# A nanobody against the helical face of a Rhodanobacter protease

The surface covered by this nanobody was an almost entirely helical face of a putative secreted Zn-dependent protease from an unclassified Rhodanobacter. It combined a hydrophobic patch with histidines and a stretch of polar and charged side chains.

Target sequence: MQFPINRALLSVIRRARAMLANTLNSVAYVMLVLVAMSSAEATPVDAPSTGNPDGYVLNEQVNYYSVTGDDGSTLRRSLDSQGPVGVDGKRYDGYTRWNVHWDYVTESDASNTCAVVSSNIVLNVEITLPQWQPAIDVPDSLQRRWSLYLKALRGHEDGHLENAEMEAMAIDHLLQTIGPQSDCQILDEKLQTLGQQILQHFRDNDVEYDQRTEHGRTQGAVFP

Starting nanobody (VHH) sequence: QVQLQESGGGLVQAGGSLRLSCAVSGITVSEVSMYWYRQAPGKQRELVAIILVVGDTLYADSAKGRFTISRDNTKNTVYLQMDNLKPEDTAVYYCNAGENLKNYWGQGTQVTVSS

Computed backbone of the complex, before any changes:
């Protein structure tokens, strides 16, 4: 790991690449040429790869629920009746559910000193948002208000995603930086303790984020 | 009783530097992850930096390359060195310690960056 690549920069690059997912055919032809030039010789494992430059794999899914209406009040009632139900049993206009799965492999050396030798971190995120198909004769002003509201609502839900990504990165940094311990049981107990502290912090921050923002209302996620 | 006390905020011109301090009592800063958050006027509080128990650090995109979190275990104090400050860094800065289902927050220190 010789280049000082910023993990925050890699996160930005990943998001930009998700928006540009239309280059597959050209890559396929280039890969055939590169395979002819490169050798699959020694299988060096310089750094663990999870398919994500930030050391974790992000599985993001966006689900939509349908809302109907041709004015503000009918749309509001549709949101109130169709929106996702949170873990608290309340209905919301949008909702983000996430979890992080993490595991690791440890090995002892000849001196019985134990270290982490690989890890696997998966962040699963499910975002639920409303979807409205306006009729042709719906006023442009209502459609513009909906667009502004939906942008603010998505921005609110992206705050939950950012929180979850910081958690996954913190777990990755813990696993990469923890030094060897005198045996594997000690290492495992320390990792579980420290990892659970990180997980709890970000769960609490997620709850507080909704409390502070009033589920996005202070960020403009208000309709009508 | 756990207490966190921020200091070192103030008014600084754009491009300048400040160092914030968070003096901690009631918990040991080397035994928990420590966090800096900030809240700009009219915005929600956002994470800025983390220092893990193991000593490694993480930064939000807006802080990367300009801010450095550190700790001094003998003084039980966490720092945020802020360089190349911009007007958008104007906020109240809070330190936080997350331990075992509890969040401990300081009262915050104001940082104002003038153009």
């Amino acid at each position: 790991m010789q280049f000082p690549i910023n993990r925050a920069l890699l996160s930005v690059i990943r998001r930009a690449r998700a928006m540009l997912a239309n280059t597959l055919n050209s890559v396929a032809y280039v890969m055939l040429v590169l395979v002819a030039m490169s050798s699959a010789e020694a299988t060096p494992v310089d750094a663990p790869s999870t398919g994500n430059p930030d050391g974790y794999v992000l599985n993001e899914q966006v689900n939509y629920y349908s809302v109907t209406g041709d004015d503000g009040s009918t749309l509001r009632r549709s949101l109130d009746s169709q929106g996702p139900v949170g873990v608290d049993g309340k209905r919301y206009d949008g909702y983000t559910r996430w979890n992080v799965h993490w595991d690791y492999v440890t090995e002892s050396d000849a001196s019985n000193t134990c270290a982490v030798v690989s890890s696997n971190i998966v962040l699963n995120v499910e975002i639920t948002l409303p979807q409205w198909q306006p009729a042709i004769d719906v006023p442009d002003s209502l459609q513009r208000r909906w667009s502004l509201y939906l942008k603010a609502l998505r921005g609110h839900e992206d705050g939950h995603l950012e929180n979850a990504e910081m958690e996954a990165m913190a777990i990755d940094h813990l696993l990469q930086t923890i030094g060897p311990q005198s045996d594997c049981q000690i290492l495992d107990e320390k990792l579980q303790t420290l990892g659970q502290q990180i997980l709890q912090h970000f769960r609490d921050n997620d709850v507080e984020y909704d409390q502070r923002t009033e589920h996005g209302r202070t960020q403009g996620a208000v309709f009508p | 009783q756990v207490q966190l006390q921020e200091s070192g905020g103030g008014l600084v011109q754009a491009g300048g530097s400040l160092r914030l301090s968070c003096a901690v009592s009631g918990i040991t800063v080397s035994e928990v992850s420590m966090y800096w958050y900030r809240q700009a006027p009219g915005k929600q509080r956002e994470l800025v930096a983390i220092i893990l128990v193991v000593g490694d650090t993480l930064y939000a995109d807006s802080a990367k390359g300009r801010f450095t979190i550190s700790r001094d275990n003998t003084k039980n104090t966490v720092y945020l060195q802020m360089d190349n400050l911009k007007p958008e860094d104007t906020a109240v800065y809070y330190c936080n310690a997350g331990e075992n289902l509890k969040n401990y927050w300081g009262q915050g220190t104001q940082v104002t960056v003038s153009s």

Every structure and binding change described here was predicted by computation, and none was observed experimentally. Residues are numbered sequentially along each chain, without an antibody numbering scheme.

In the starting model, the binder's CDR2 laid I50, L52, V53, V54 and L58 across the hydrophobic patch, while its D56 hydrogen-bonded to target H173 and T177. Binder Y35 and Y37 met target H201, and framework R45 formed a salt bridge with target E208. In CDR3, N103 hydrogen-bonded to target D204. Each step modified the running best, initially this design.

## The CDR3 rim and the CDR2 patch

Step 1 introduced L101I in CDR3, which made predicted binding much weaker. Leucine had only grazed target Q200, yet the isoleucine variant could not be placed confidently on the target. Isoleucine branches closer to the backbone and may have altered the loop, but so light a contact does not explain the loss.

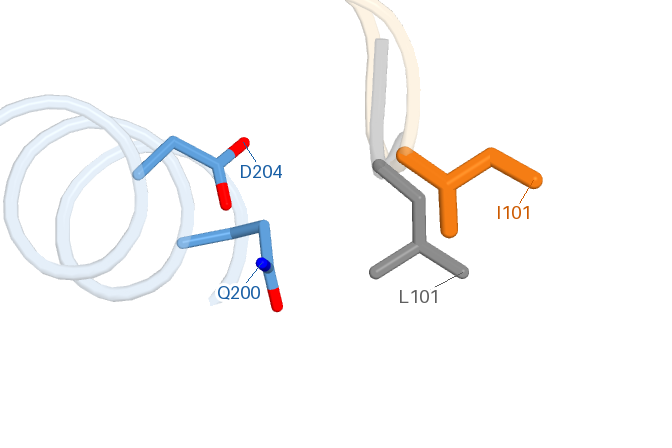
Binder substitution L101I near target Q200 and D204, with the old side chain in gray, the new one in orange and target residues in blue. Here and below, any dashes link polar atoms that lie close in one sampled model; the text counts only contacts that most of the models share.

In step 2, the binder with I50F/L58T was predicted to fall far short of the running best. In CDR2, I50 had rested against target F202, and L58 against target M169, A170 and H173. The variant had no reliable pose. Crowding by phenylalanine or lost hydrophobic cover with threonine could have been responsible, and the pairing left the two unresolved.

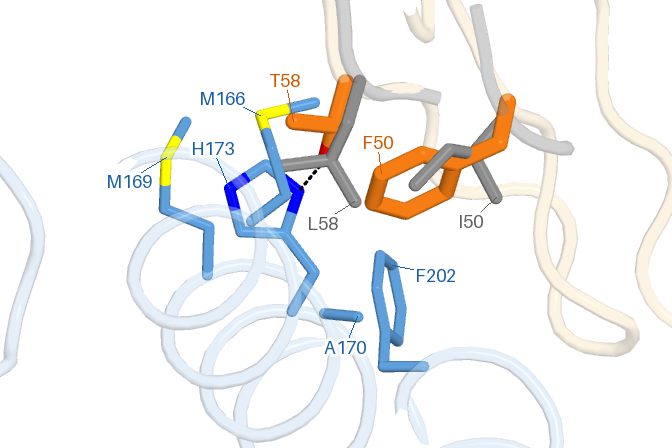
I50F/L58T with target M166, M169, A170, H173 and F202.

Step 3 evaluated Y59R in CDR2, which badly hurt modelled binding. Tyrosine had made only glancing contact with target M166, and arginine left the binding mode uncertain. The ring may have supported the nanobody's own structure in a way that a flexible, charged chain could not.

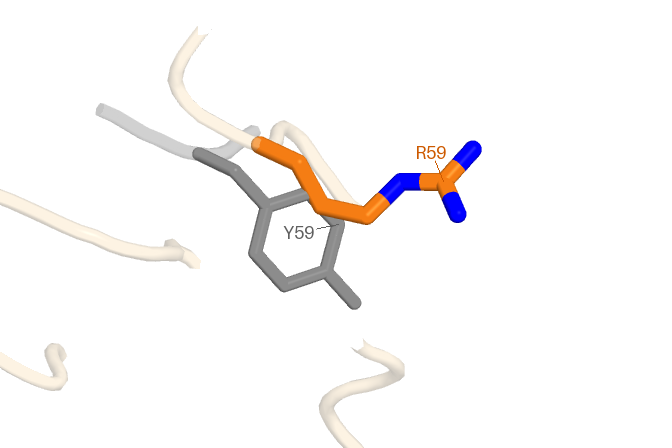
Y59R, with no target residue near enough to be drawn.

For L52T/N100Y in step 4, the computed verdict was strongly detrimental. Binder L52 had lain against target A170, H173 and I198, whereas N100 in CDR3 had merely brushed target Q197. No dependable complex emerged. Putting a small polar residue on the hydrophobic patch was a plausible cause, although the bulky tyrosine could also have contributed.

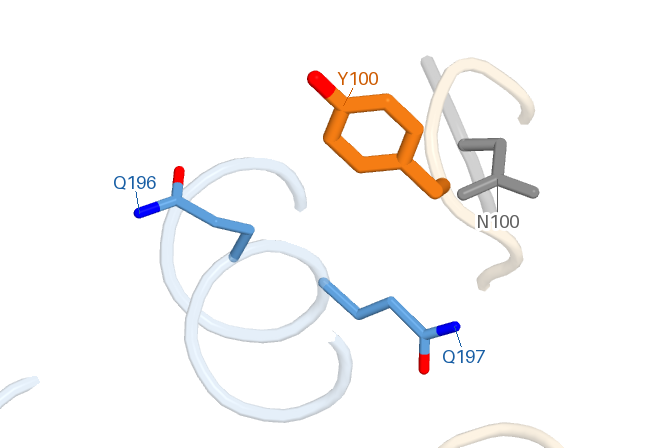
N100Y, with the variant laid onto the earlier design's pose, beside target Q196 and Q197.

## CDR1 and the far end of CDR2

The result of Y35F in step 5 was much poorer predicted binding. This CDR1 tyrosine had packed against target H201 and F202, and removing only its hydroxyl left no trustworthy pose. No hydrogen bond from Y35 to the target had been identified, so the contacts did not account for this sensitivity.

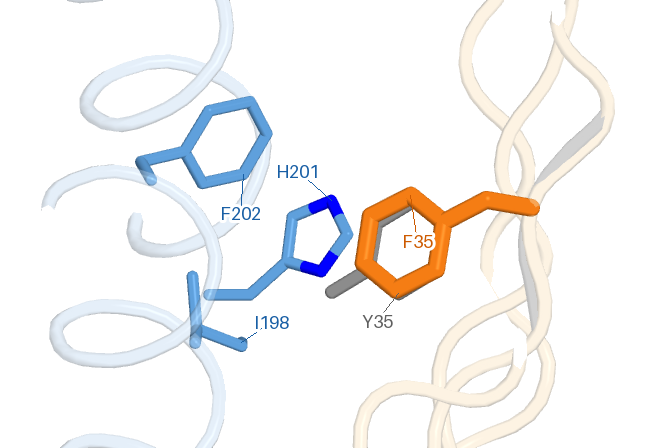
Y35F, superimposed on the earlier design's pose, with target I198, H201 and F202.

In step 6, Y59F made predicted binding stronger. Phenylalanine skimmed target M166 just as tyrosine had, and elsewhere binder Q44 lost its packing against target Y209, so the contacts offered no clear reason for the gain. Taken with Y59R, the result suggested that this position suited an aromatic ring and had no need of the hydroxyl. Y59F was carried forward.

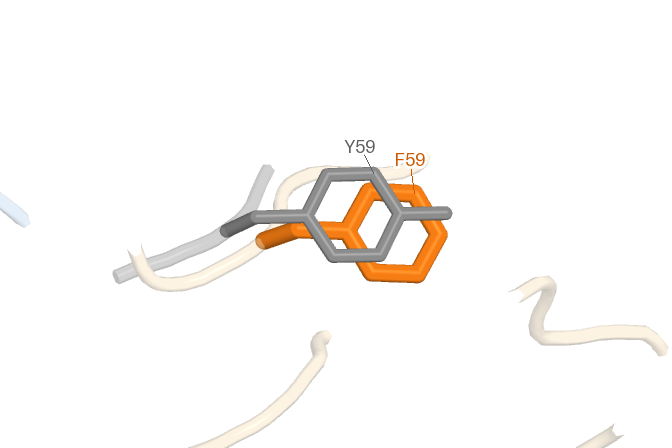
Y59F, with no target residue within drawing distance.

With S33A in step 7, the modelled binder greatly underperformed the running best. The CDR1 serine had scarcely reached target I198, and the alanine variant found no convincing placement. A polar group may have mattered at this position, although the old contact gave no evidence of why.

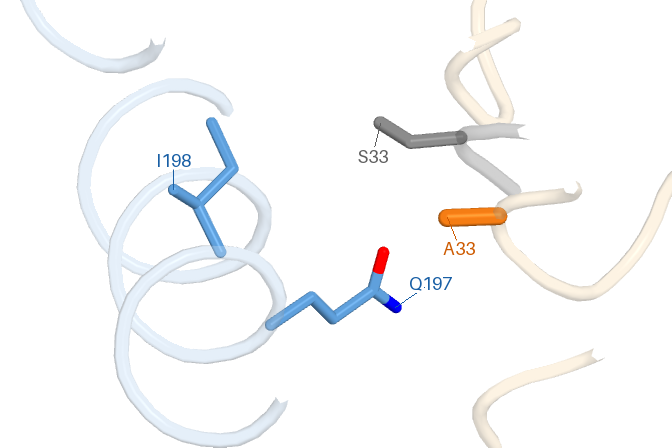
S33A beside target Q197 and I198.

Step 8 tested L58D in CDR2, which severely hurt computed binding. Leucine had covered target M169, A170 and H173, whereas with aspartate the complex could not be modelled reliably. A short carboxylate is costly to strip of water, and it probably made a poor partner for methionine and alanine.

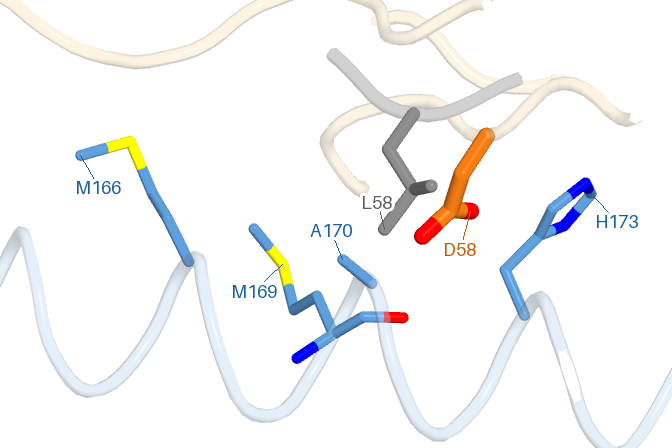
L58D with target M166, M169, A170 and H173.

## In and around the H201 site

In step 9, the N96T variant was judged highly detrimental to predicted binding. Threonine kept the faint contact that this CDR3 asparagine had made with target H201. Elsewhere, binder Q44 regained its packing against target Y209, but binder D56 lost its hydrogen bond to target T177. These distant changes suggested a shift in how the nanobody sat, perhaps caused by altered support at the base of CDR3.

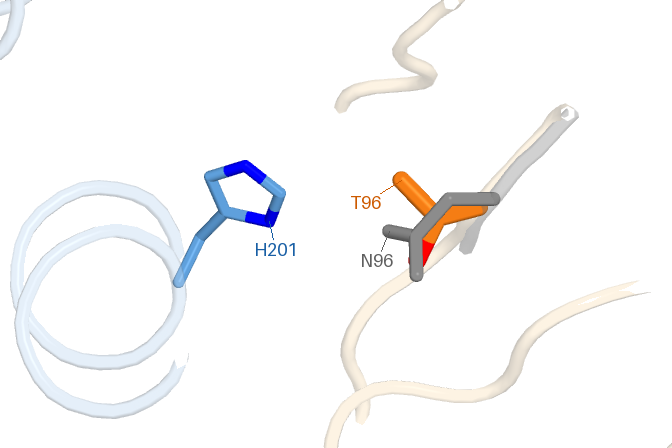
N96T beside target H201.

Step 10, L52A/N96D, ended in far poorer modelled binding. In the running best, L52 had contacted target H173 and I198, and N96 had lightly touched target H201. The variant had no well-defined pose. Alanine removed most of a hydrophobic side chain while aspartate added a charge, and either could have done the damage.

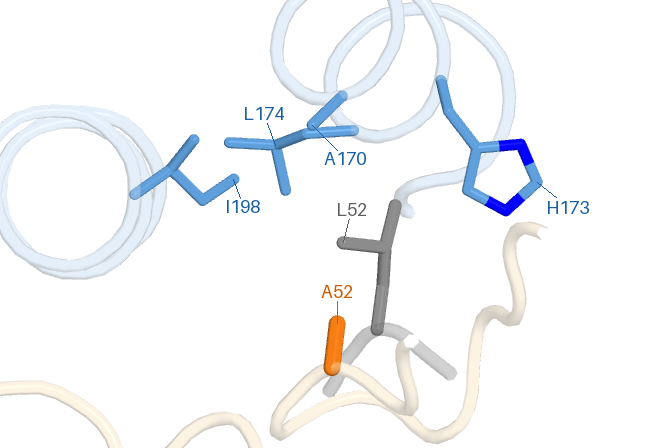
L52A with target A170, H173, L174 and I198.

In step 11, Y35G made expected binding much weaker. Glycine removed the entire ring that had met target H201 and F202, and the binder's position became uncertain. Lost packing and a looser backbone were likely costs, though Y35F had already indicated that a ring alone was insufficient.

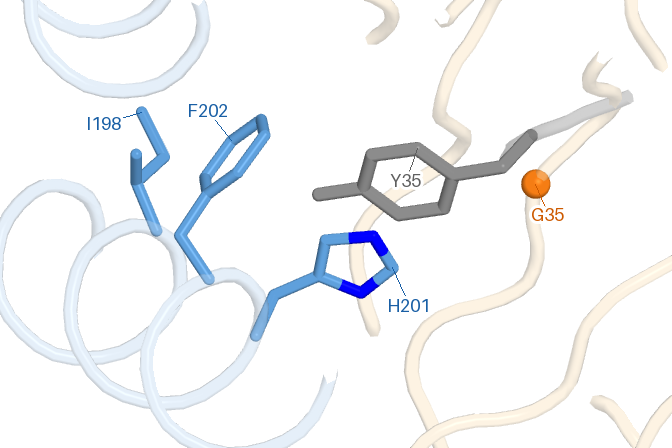
Y35G with target I198, H201 and F202.

The binder with N96G, in step 12, trailed the running best by a wide margin in the prediction. Asparagine's marginal contact with target H201 gave way to an unresolved pose. Since threonine had also fared badly, asparagine may have had a specific role in shaping CDR3.

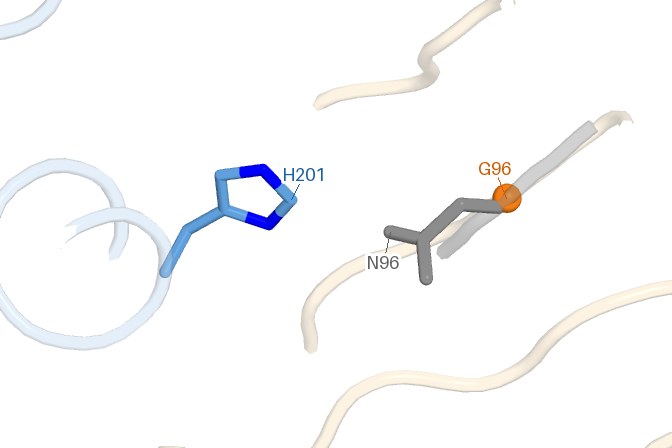
N96G, overlaid on the earlier design's pose, near target H201.

## The contacts at target A170 and Q200

Step 13 examined L58F/L101K, which sharply reduced predicted binding. Binder L58 had sat against target M169, A170 and H173, and L101 by now packed against target Q200. The variant yielded no credible arrangement. The ring might have been too large for its site, or lysine ill suited to CDR3, but neither was tested alone.

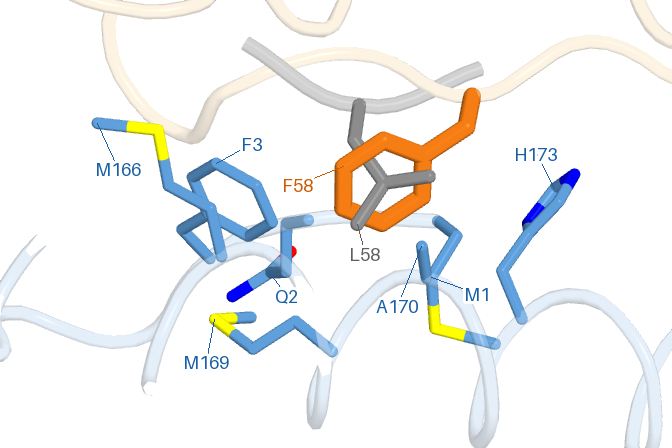
L58F with target M166, M169, A170 and H173, along with target M1, Q2 and F3.

For L58I/L101Y in step 14, the computed verdict was beneficial. Isoleucine preserved the contacts with target M169, A170 and H173, tyrosine preserved the contact with target Q200, and binder L52 gained packing against target L174. Keeping an aliphatic side chain of the same size at position 58 may have allowed a closer fit, while tyrosine offered Q200 a broad ring. The credit belonged to the pair, and both joined Y59F in the running best.

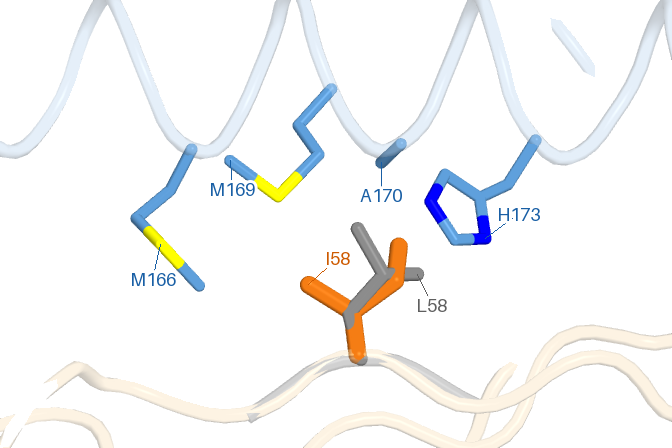
L58I with target M166, M169, A170 and H173.

## Along the helices bearing target L174 and I198

The outcome of L52Y in step 15 was much poorer predicted binding. Leucine had nestled among target H173, L174 and I198, bridging the helices, and the tyrosine variant could not be positioned with confidence. Its long, rigid side chain probably did not fit there. The smaller threonine and alanine had also appeared in losing designs, though only alongside other substitutions.

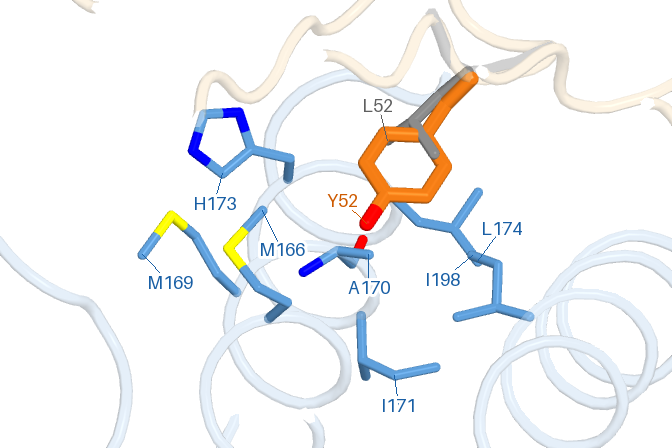
L52Y, laid onto the earlier design's pose, amid target residues including A170, H173, L174 and I198.

In step 16, N96Q made modelled binding far weaker. Asparagine had only just reached target H201, and lengthening it by a methylene left no secure pose. Glutamine retained the amide, so the exact reach of that group may have mattered, presumably within the nanobody itself.

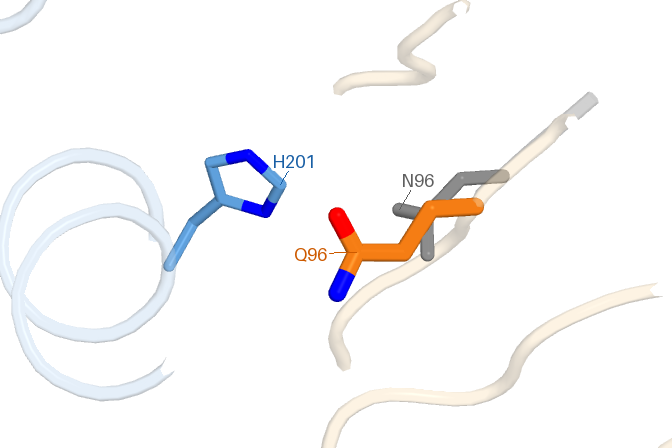
N96Q beside target H201.

In step 17, the binder with S33H was predicted to outbind the running best. Where serine had hardly touched target I198, histidine packed against target L194, Q197 and I198 and hydrogen-bonded to the backbone of L194. The imidazole ring apparently filled unused space while supplying a polar group, neither of which alanine could have done. S33H was carried forward.

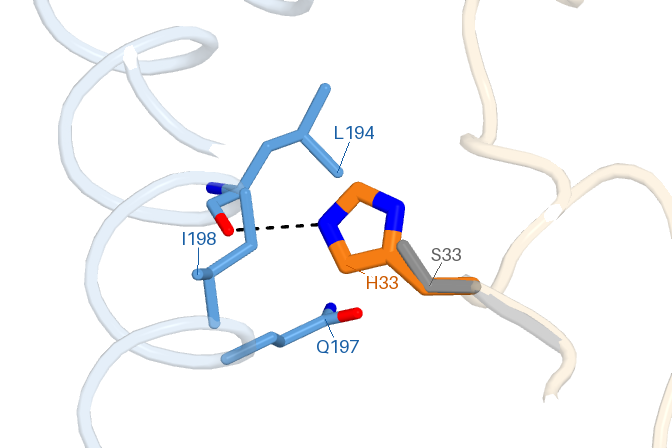
S33H, with the old binder laid onto the new pose, beside target L194, Q197 and I198.

Step 18 assessed V54H in CDR2, which greatly hurt predicted binding. Valine had fitted against target L174, T177 and I178, and with histidine no reliable complex was obtained. This largely aliphatic site probably could not accommodate a bigger, more polar side chain. Valine was retained.

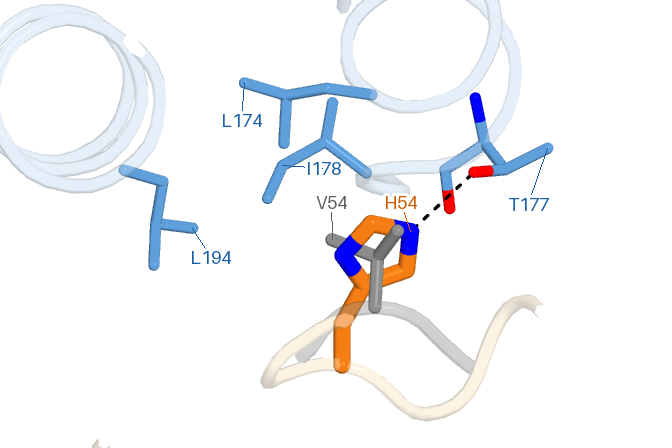
V54H with target L174, T177, I178 and L194.

## The whole interface

The best design overall carried S33H/L58I/Y59F/L101Y. It was predicted to bind far better than the starting nanobody, and its interface was modelled with confidence.

Final sequence: QVQLQESGGGLVQAGGSLRLSCAVSGITVSEVHMYWYRQAPGKQRELVAIILVVGDTIFADSAKGRFTISRDNTKNTVYLQMDNLKPEDTAVYYCNAGENYKNYWGQGTQVTVSS

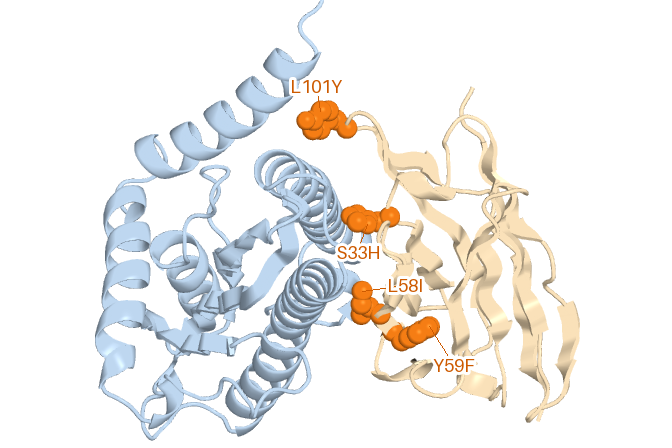
The final complex, with the target in pale blue, the binder in pale orange and the side chains that differ from the start as orange spheres.

The predictions favored aliphatic CDR2 side chains over the target's hydrophobic patch: I50, L52, V53, V54 and isoleucine or leucine at 58. Beside them, binder H33 supplied packing and a hydrogen bond to the target backbone, while Y35 covered target H201 and F202. Binder Y37, R45 and D56 provided polar anchors and L47 added packing, although these were never varied. At the margins, the models preferred phenylalanine at binder position 59 and asparagine at 96, and favored tyrosine at 101 together with I58.

They disfavored negative charge at binder position 58, arginine at 59, bulky polar rings at 52 or 54, alanine at 33, isoleucine at 101 and every tested replacement of Y35 or N96. Overall, they favored keeping the closely packed positions near their original size and chemistry, and adding a larger, hydrogen-bonding side chain at position 33, where serine had barely reached the target.